A Minibinder Against a Thioredoxin-Like Fold Protein

A phenylalanine marked the site on the target, a thioredoxin-like fold domain-containing protein from Betaproteobacteria. It lay on a β-strand beside a helix, and a 64-residue minibinder was modeled against both. All structures and binding changes were computed, not measured.

Target sequence: MALDASVMRAQAKPMVVLYSQAECSWCEEARHYLVPMSTAPASRDHALFRQVNIDSEVTLTDFGGVRTTHRAFARARKVRLTPTVVLYDADGKQLGEAIVGMRLPDFYGQYIINAIEAARSTLKPH

Starting binder: MKEYRFKNLLFRIDGNAIIMEPEGAEWQLGRRKDAKRALATLKDELGYSEEDVKEVYRKLIEEN

A model of the two together, with the target as the first chain:
Amino acid sequence: MALDASVMRAQAKPMVVLYSQAECSWCEEARHYLVPMSTAPASRDHALFRQVNIDSEVTLTDFGGVRTTHRAFARARKVRLTPTVVLYDADGKQLGEAIVGMRLPDFYGQYIINAIEAARSTLKPH
Amino acid sequence: MKEYRFKNLLFRIDGNAIIMEPEGAEWQLGRRKDAKRALATLKDELGYSEEDVKEVYRKLIEEN
């Protein structure tokens, strides 16, 4: 996250964080939308994409350069439901509302695209 | 840690997790023991061929 913050500031990009966990079918559905966004020429340069596994003790360096774990990172932000998507600026400030769960699967991709565009406007007002 | 770059995607193994990194992204595709299912993402989500999936599997899982 800390190395990402440098890129995010330099390029005025938000970070899209998918909060996931093991054995989560709706998390797999969220990745169905998010993984192509992260590779497609039309969208891949609009944001950084990261996955946080709320059930994982794997190490992670947060936006401030502090070593923590995926689980601790999520707990500090009070994310308990997966899938949850949150957008952040380079300082780790939340941009817009969290997208919690997958209540309307047919519109999920559109919600993410709209959230990225709104976040980009906040960071890079052309 | 084992790594393999396929086109613009970096694949690596981190403990028992298979990680795929497009530029600017990081995704956990699945567990090492489920590698064939995890790497099917290349075909199922990204439109690569079955042969591309086999190439990544060979290089990332079987090499060494």

The binder's fourth strand paired with target F49 and Q51, while its helix and the following loop met target H32, V35 and T39. Each step mutated the baseline, the best binder up to that point.

Step 1. A25V and E26R altered the fourth strand, where A25 had rested on target F49 and E26 had formed backbone hydrogen bonds with F49 and Q51. As modeled, the pair impaired binding severely, leaving no reliable pose. Branched valine may have crowded the paired strands, although the charge reversal could also have contributed.

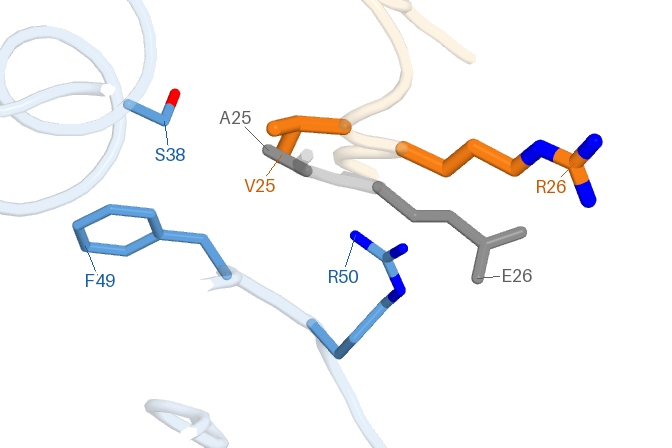
A25V and E26R near target S38, F49 and R50, with old side chains gray, new ones orange and target residues blue. The close-ups each come from a single predicted structure, whose polar contacts are dashed; the description keeps to bonds found in a majority of the models.

Step 2. M20G and Q28A shortened two side chains. M20 had grazed target V35, and Q28 had hydrogen-bonded to target N53 and, through backbone, Q51. The prediction was for much poorer binding, with no trustworthy placement. Alanine lacks a polar group, and glycine may have loosened the binder's third strand.

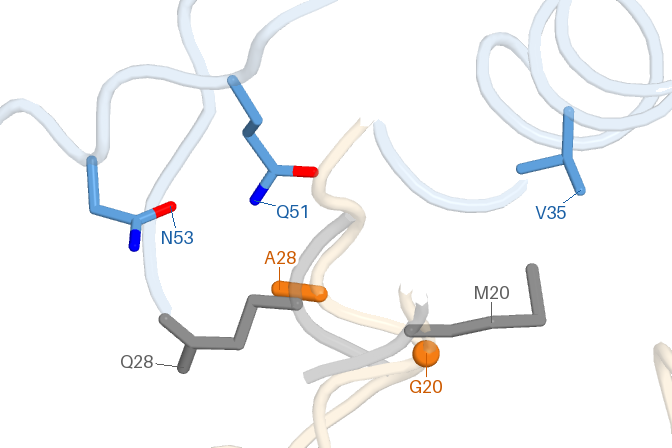
M20G and Q28A with target V35, Q51 and N53.

Step 3. P22A was combined with Q28N. Loop residue P22 had leaned on target T39, while Q28 had bonded to Q51 and N53. With these mutations, predicted affinity fell steeply and the pose became uncertain. Losing proline's rigidity or shortening the amide's reach could have been responsible.

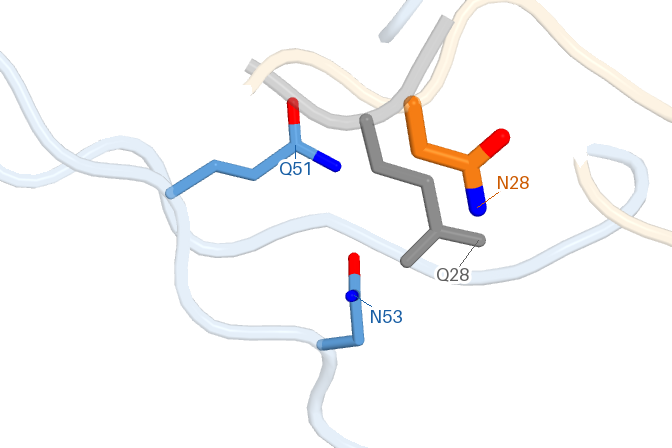
Q28N beside target Q51 and N53.

Step 4. W27L came with E45D. W27 had nestled among target L18, R31, L34, V35, S38, F49 and Q51, hydrogen-bonding to S38; helix residue E45 had packed against and bonded to target H32. The variant was predicted to be affinity-lowering, and no dependable pose emerged. Leucine offers neither the indole's breadth nor its hydrogen bond, but the shorter aspartate may also have mattered.

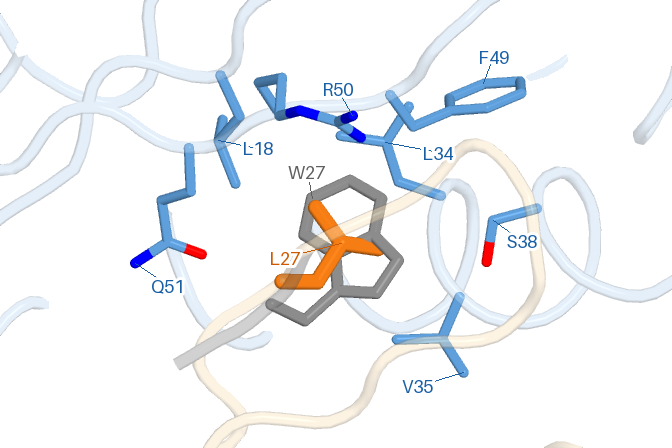
W27L among target L18, L34, V35, S38, F49 and Q51.

Step 5. L9I and Q28R replaced a second-strand leucine that brushed target T39 and the glutamine bonded to Q51 and N53. In this binder, they left computed binding about the same and were not kept. I9 still only brushed T39, while R28 lost N53 but made backbone hydrogen bonds to target R31 and Q51. Binder M20 gained contact with V35, and L46 traded T39 for target P36. Gains and losses apparently balanced.

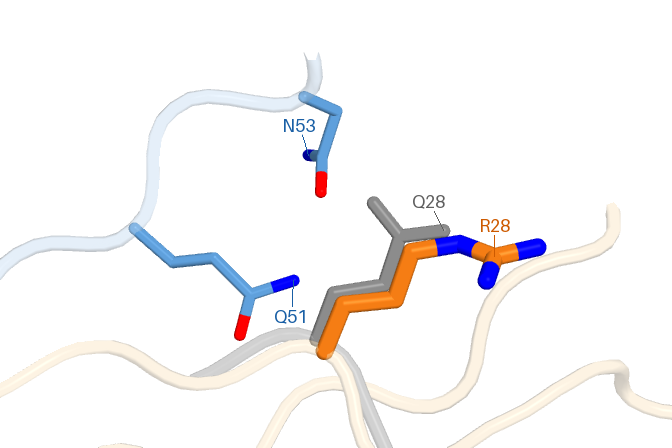
Q28R beside target Q51 and N53.

Step 6. A25L alone enlarged the alanine lying against target F49. The model indicated greatly impaired binding and could not place the binder reliably. Together with step 1, this suggested room for little more than a methyl group, even beside a hydrophobic ring.

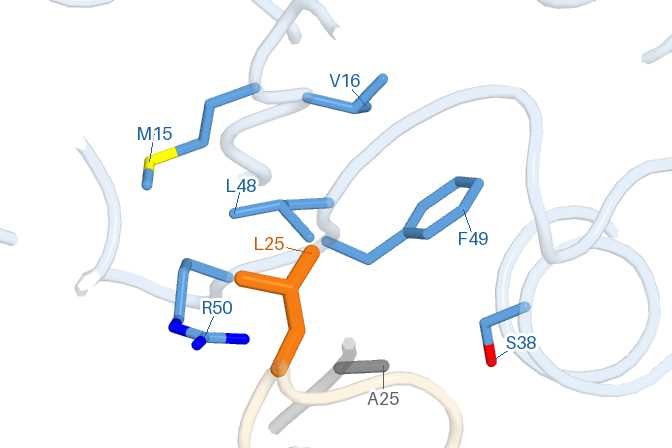
A25L overlaid on the baseline pose, near target S38, L48, F49 and R50.

Step 7. P22S and R32K changed two binder loop residues. P22 had touched target T39; R32 had no lasting target contact. The binder was expected to bind far worse, and its position was unresolved. As in step 3, proline's packing or rigidity was a plausible loss, though neither step isolated it.

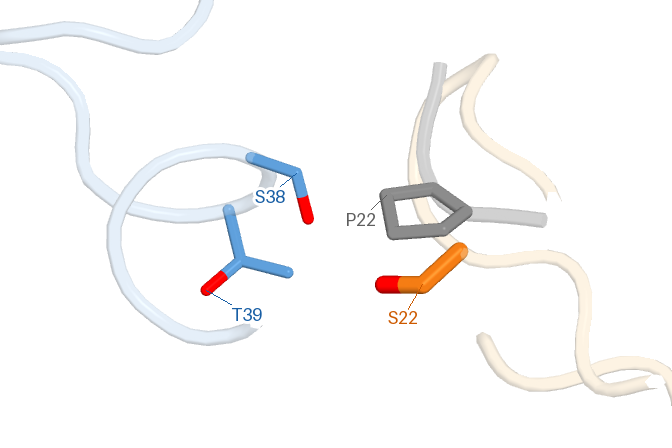
P22S near target S38 and T39.

Step 8. Q28D placed an acid where glutamine had hydrogen-bonded to target Q51 and N53. Predicted affinity climbed, and the variant became the baseline. D28 kept both bonds, so the contacts did not explain the gain. Charge alone was a doubtful explanation, since arginine had been tolerated here.

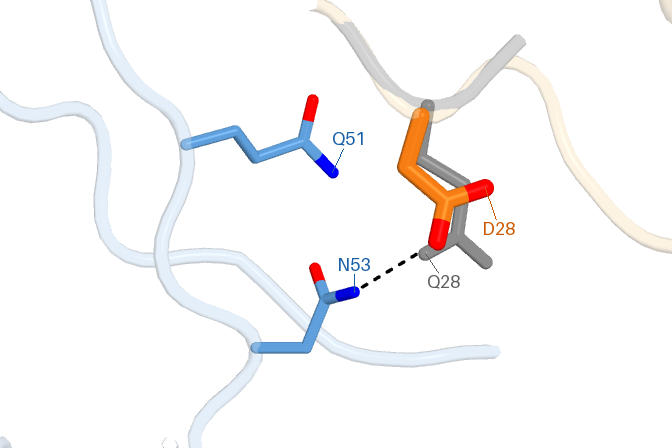
Q28D beside target Q51 and N53.

Step 9. W27Q and T41W removed the tryptophan lodged between the target's helix and strand and put another on the binder's helix, where T41 had skimmed target V35. The variant was computed to be strongly affinity-lowering, without a credible pose. Glutamine probably filled the hydrophobic pocket poorly, and W41 may have been too bulky.

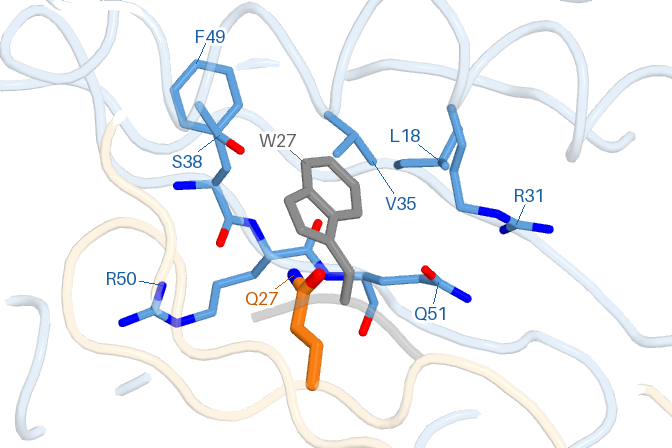
W27Q overlaid on the baseline pose, among target L18, R31, V35, S38, F49 and Q51.

Step 10. W27I and D28N replaced the pocket tryptophan and the aspartate bonded to target Q51 and N53. Together they sharply reduced modeled binding, and no pose was convincing. Isoleucine's hydrophobicity was perhaps no substitute for a broad ring, although neutralizing D28 clouded the comparison.

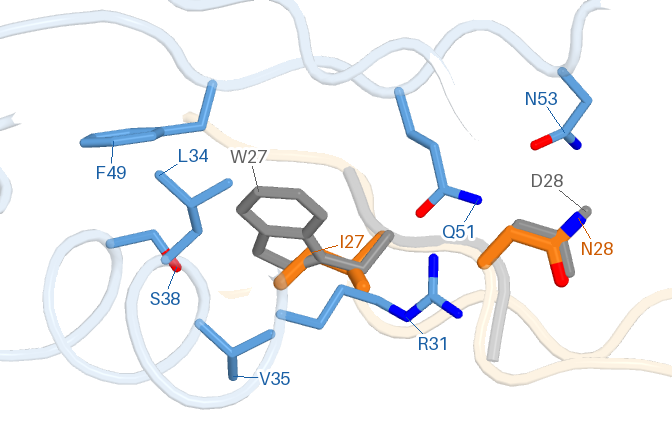
W27I and D28N overlaid on the baseline pose, near target V35, S38, F49, Q51 and N53.

Step 11. E23P and E45Y changed a loop glutamate that grazed target S38 and the helix glutamate bonded to target H32. As modeled, binding was enhanced, and both were carried forward. P23 remained peripheral, but Y45 hydrogen-bonded to target R31 and packed against R31, H32 and V35. Binder E26 also gained contact with target R50, and L46 with P36. The ring may have covered the helix better, or proline may have stiffened the loop.

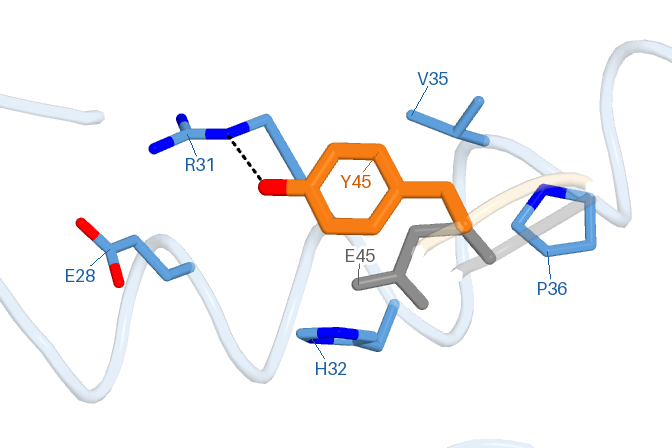
E45Y near target E28, R31, H32, V35 and P36.

Step 12. A25L and W27G enlarged the residue against target F49 and stripped away the side chain filling the pocket. The prediction was for far worse binding, with no settled pose. A25L had been damaging by itself, so the cost of glycine could not be separated.

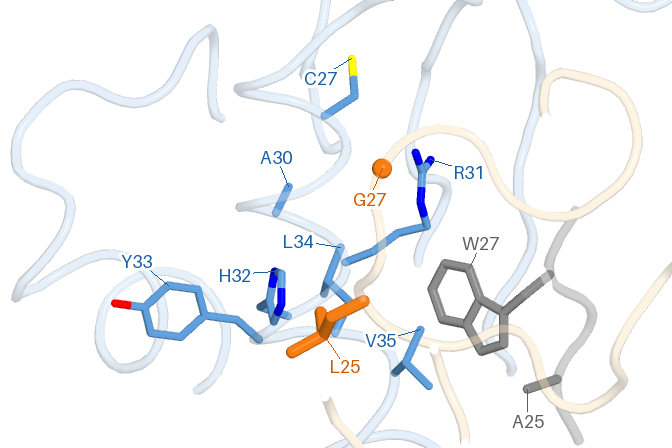
A25L and W27G overlaid on the baseline pose, with target R31, H32, L34 and V35.

Step 13. E26P replaced a strand residue that paired with the backbone of target F49 and lay against R50. Computed affinity dropped sharply. P26 still touched R50, but its backbone bond to F49 was gone, as were G24's bond and A25's packing there. Proline has no amide hydrogen and distorts strands, which likely disrupted the pairing.

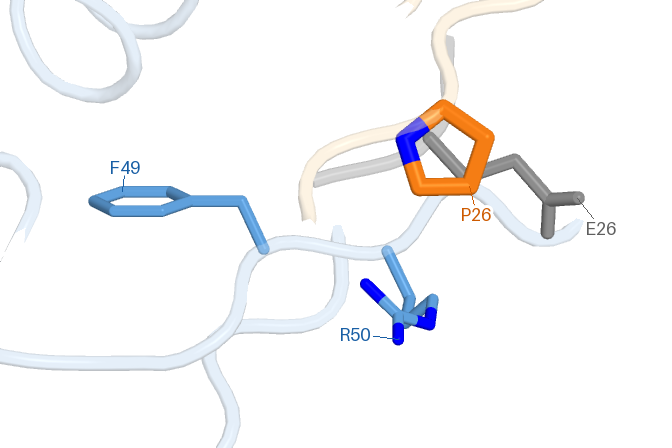
E26P beside target F49 and R50.

Step 14. D28Q restored glutamine opposite target Q51 and N53, and L46S replaced a loop leucine covering target V35, P36 and T39. The variant was predicted to be heavily affinity-lowering. Q28 kept both bonds, but S46 made no lasting contact. Binder Y45 lost its packing on R31 and H32 and gained P36, D44 met H32, and E26 exchanged R50 for a backbone bond to Q51. Lost hydrophobic cover probably compounded the reversal of step 8.

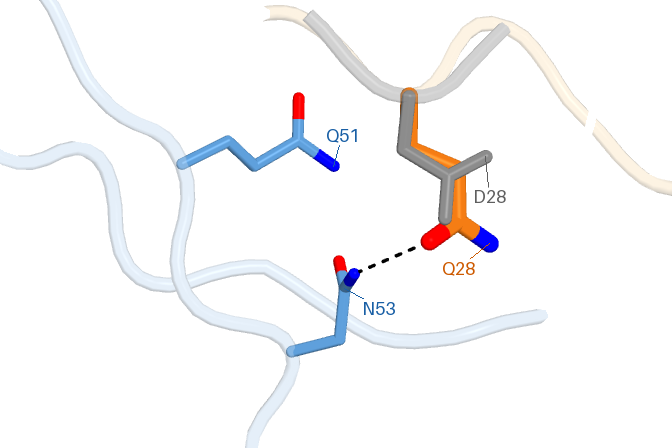
D28Q beside target Q51 and N53.

Step 15. A25T and Y45L replaced the alanine against target F49 and the tyrosine spanning target R31, H32 and V35. They reduced expected binding drastically, and no firm pose was found. Threonine again added bulk at position 25, while leucine could not hydrogen-bond as glutamate and tyrosine had.

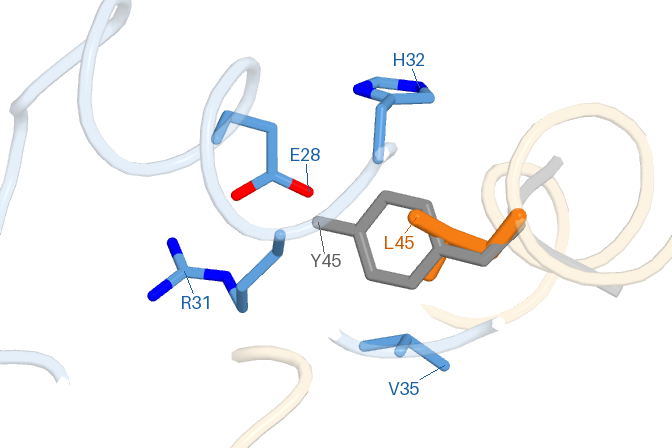
Y45L near target E28, R31, H32 and V35.

Step 16. P23L and E26F replaced the proline skimming target S38 and the glutamate contacting F49 and R50. Modeled binding was badly impaired, and the placement was unreliable. The loop may have slackened, or an acid may have suited R50 better than a ring.

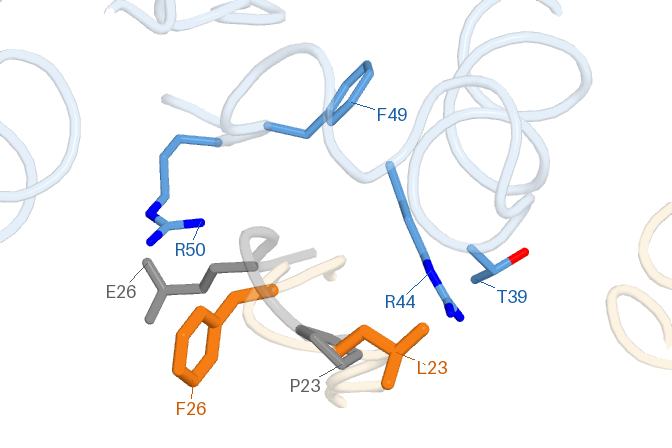
P23L and E26F with target T39, R44, F49 and R50.

Step 17. G24A and T41I changed a loop glycine whose backbone bonded to target F49 and R50, and a helix threonine without steady contact. The binder was predicted to bind better, and both were retained. A24 preserved the backbone bonds, and I41 packed on target V35. Binder Y45 gained a hydrogen bond to H32 but stopped packing on R31 and V35, and E26 left R50. A stiffer loop or new hydrophobic contact could have accounted for the gain.

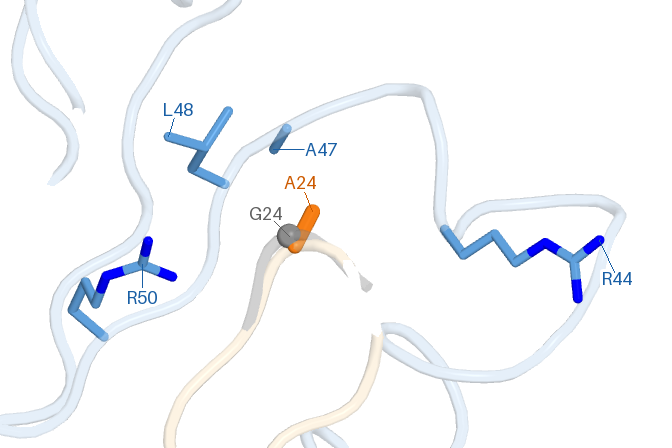
G24A near target R44, A47, L48 and R50.

This last baseline was the best overall, carrying E23P, G24A, Q28D, T41I and E45Y. It had a confidently modeled interface and far better predicted binding than the start.

Final binder: MKEYRFKNLLFRIDGNAIIMEPPAAEWDLGRRKDAKRALAILKDYLGYSEEDVKEVYRKLIEEN

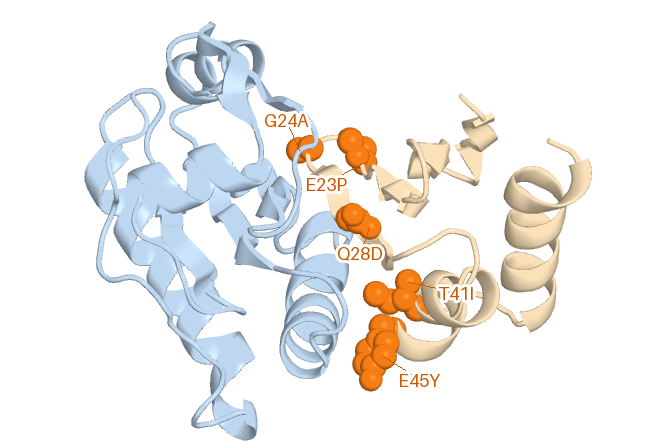
The final complex, with the target pale blue, the binder pale orange and side chains differing from the start as orange spheres.

For this target, the predictions favored a binder strand paired with F49, supported by contacts along the neighboring helix. On the binder, that meant backbone hydrogen bonds at 24 and 26, a small alanine at 25, tryptophan at 27 to fill the pocket and bond to target S38, and aspartate at 28 facing target Q51 and N53. Along the target helix, the preferred design placed hydrophobic I41 and L46 on V35, hydrogen-bonding Y45 on H32 and P22 on T39, with binder R37 forming a salt bridge to target E28.

The clearest things to avoid were bulk at 25 and proline at 26, each shown by a single mutation. Variants replacing P22, W27 or L46 also fared poorly in the predictions, though always alongside a second change.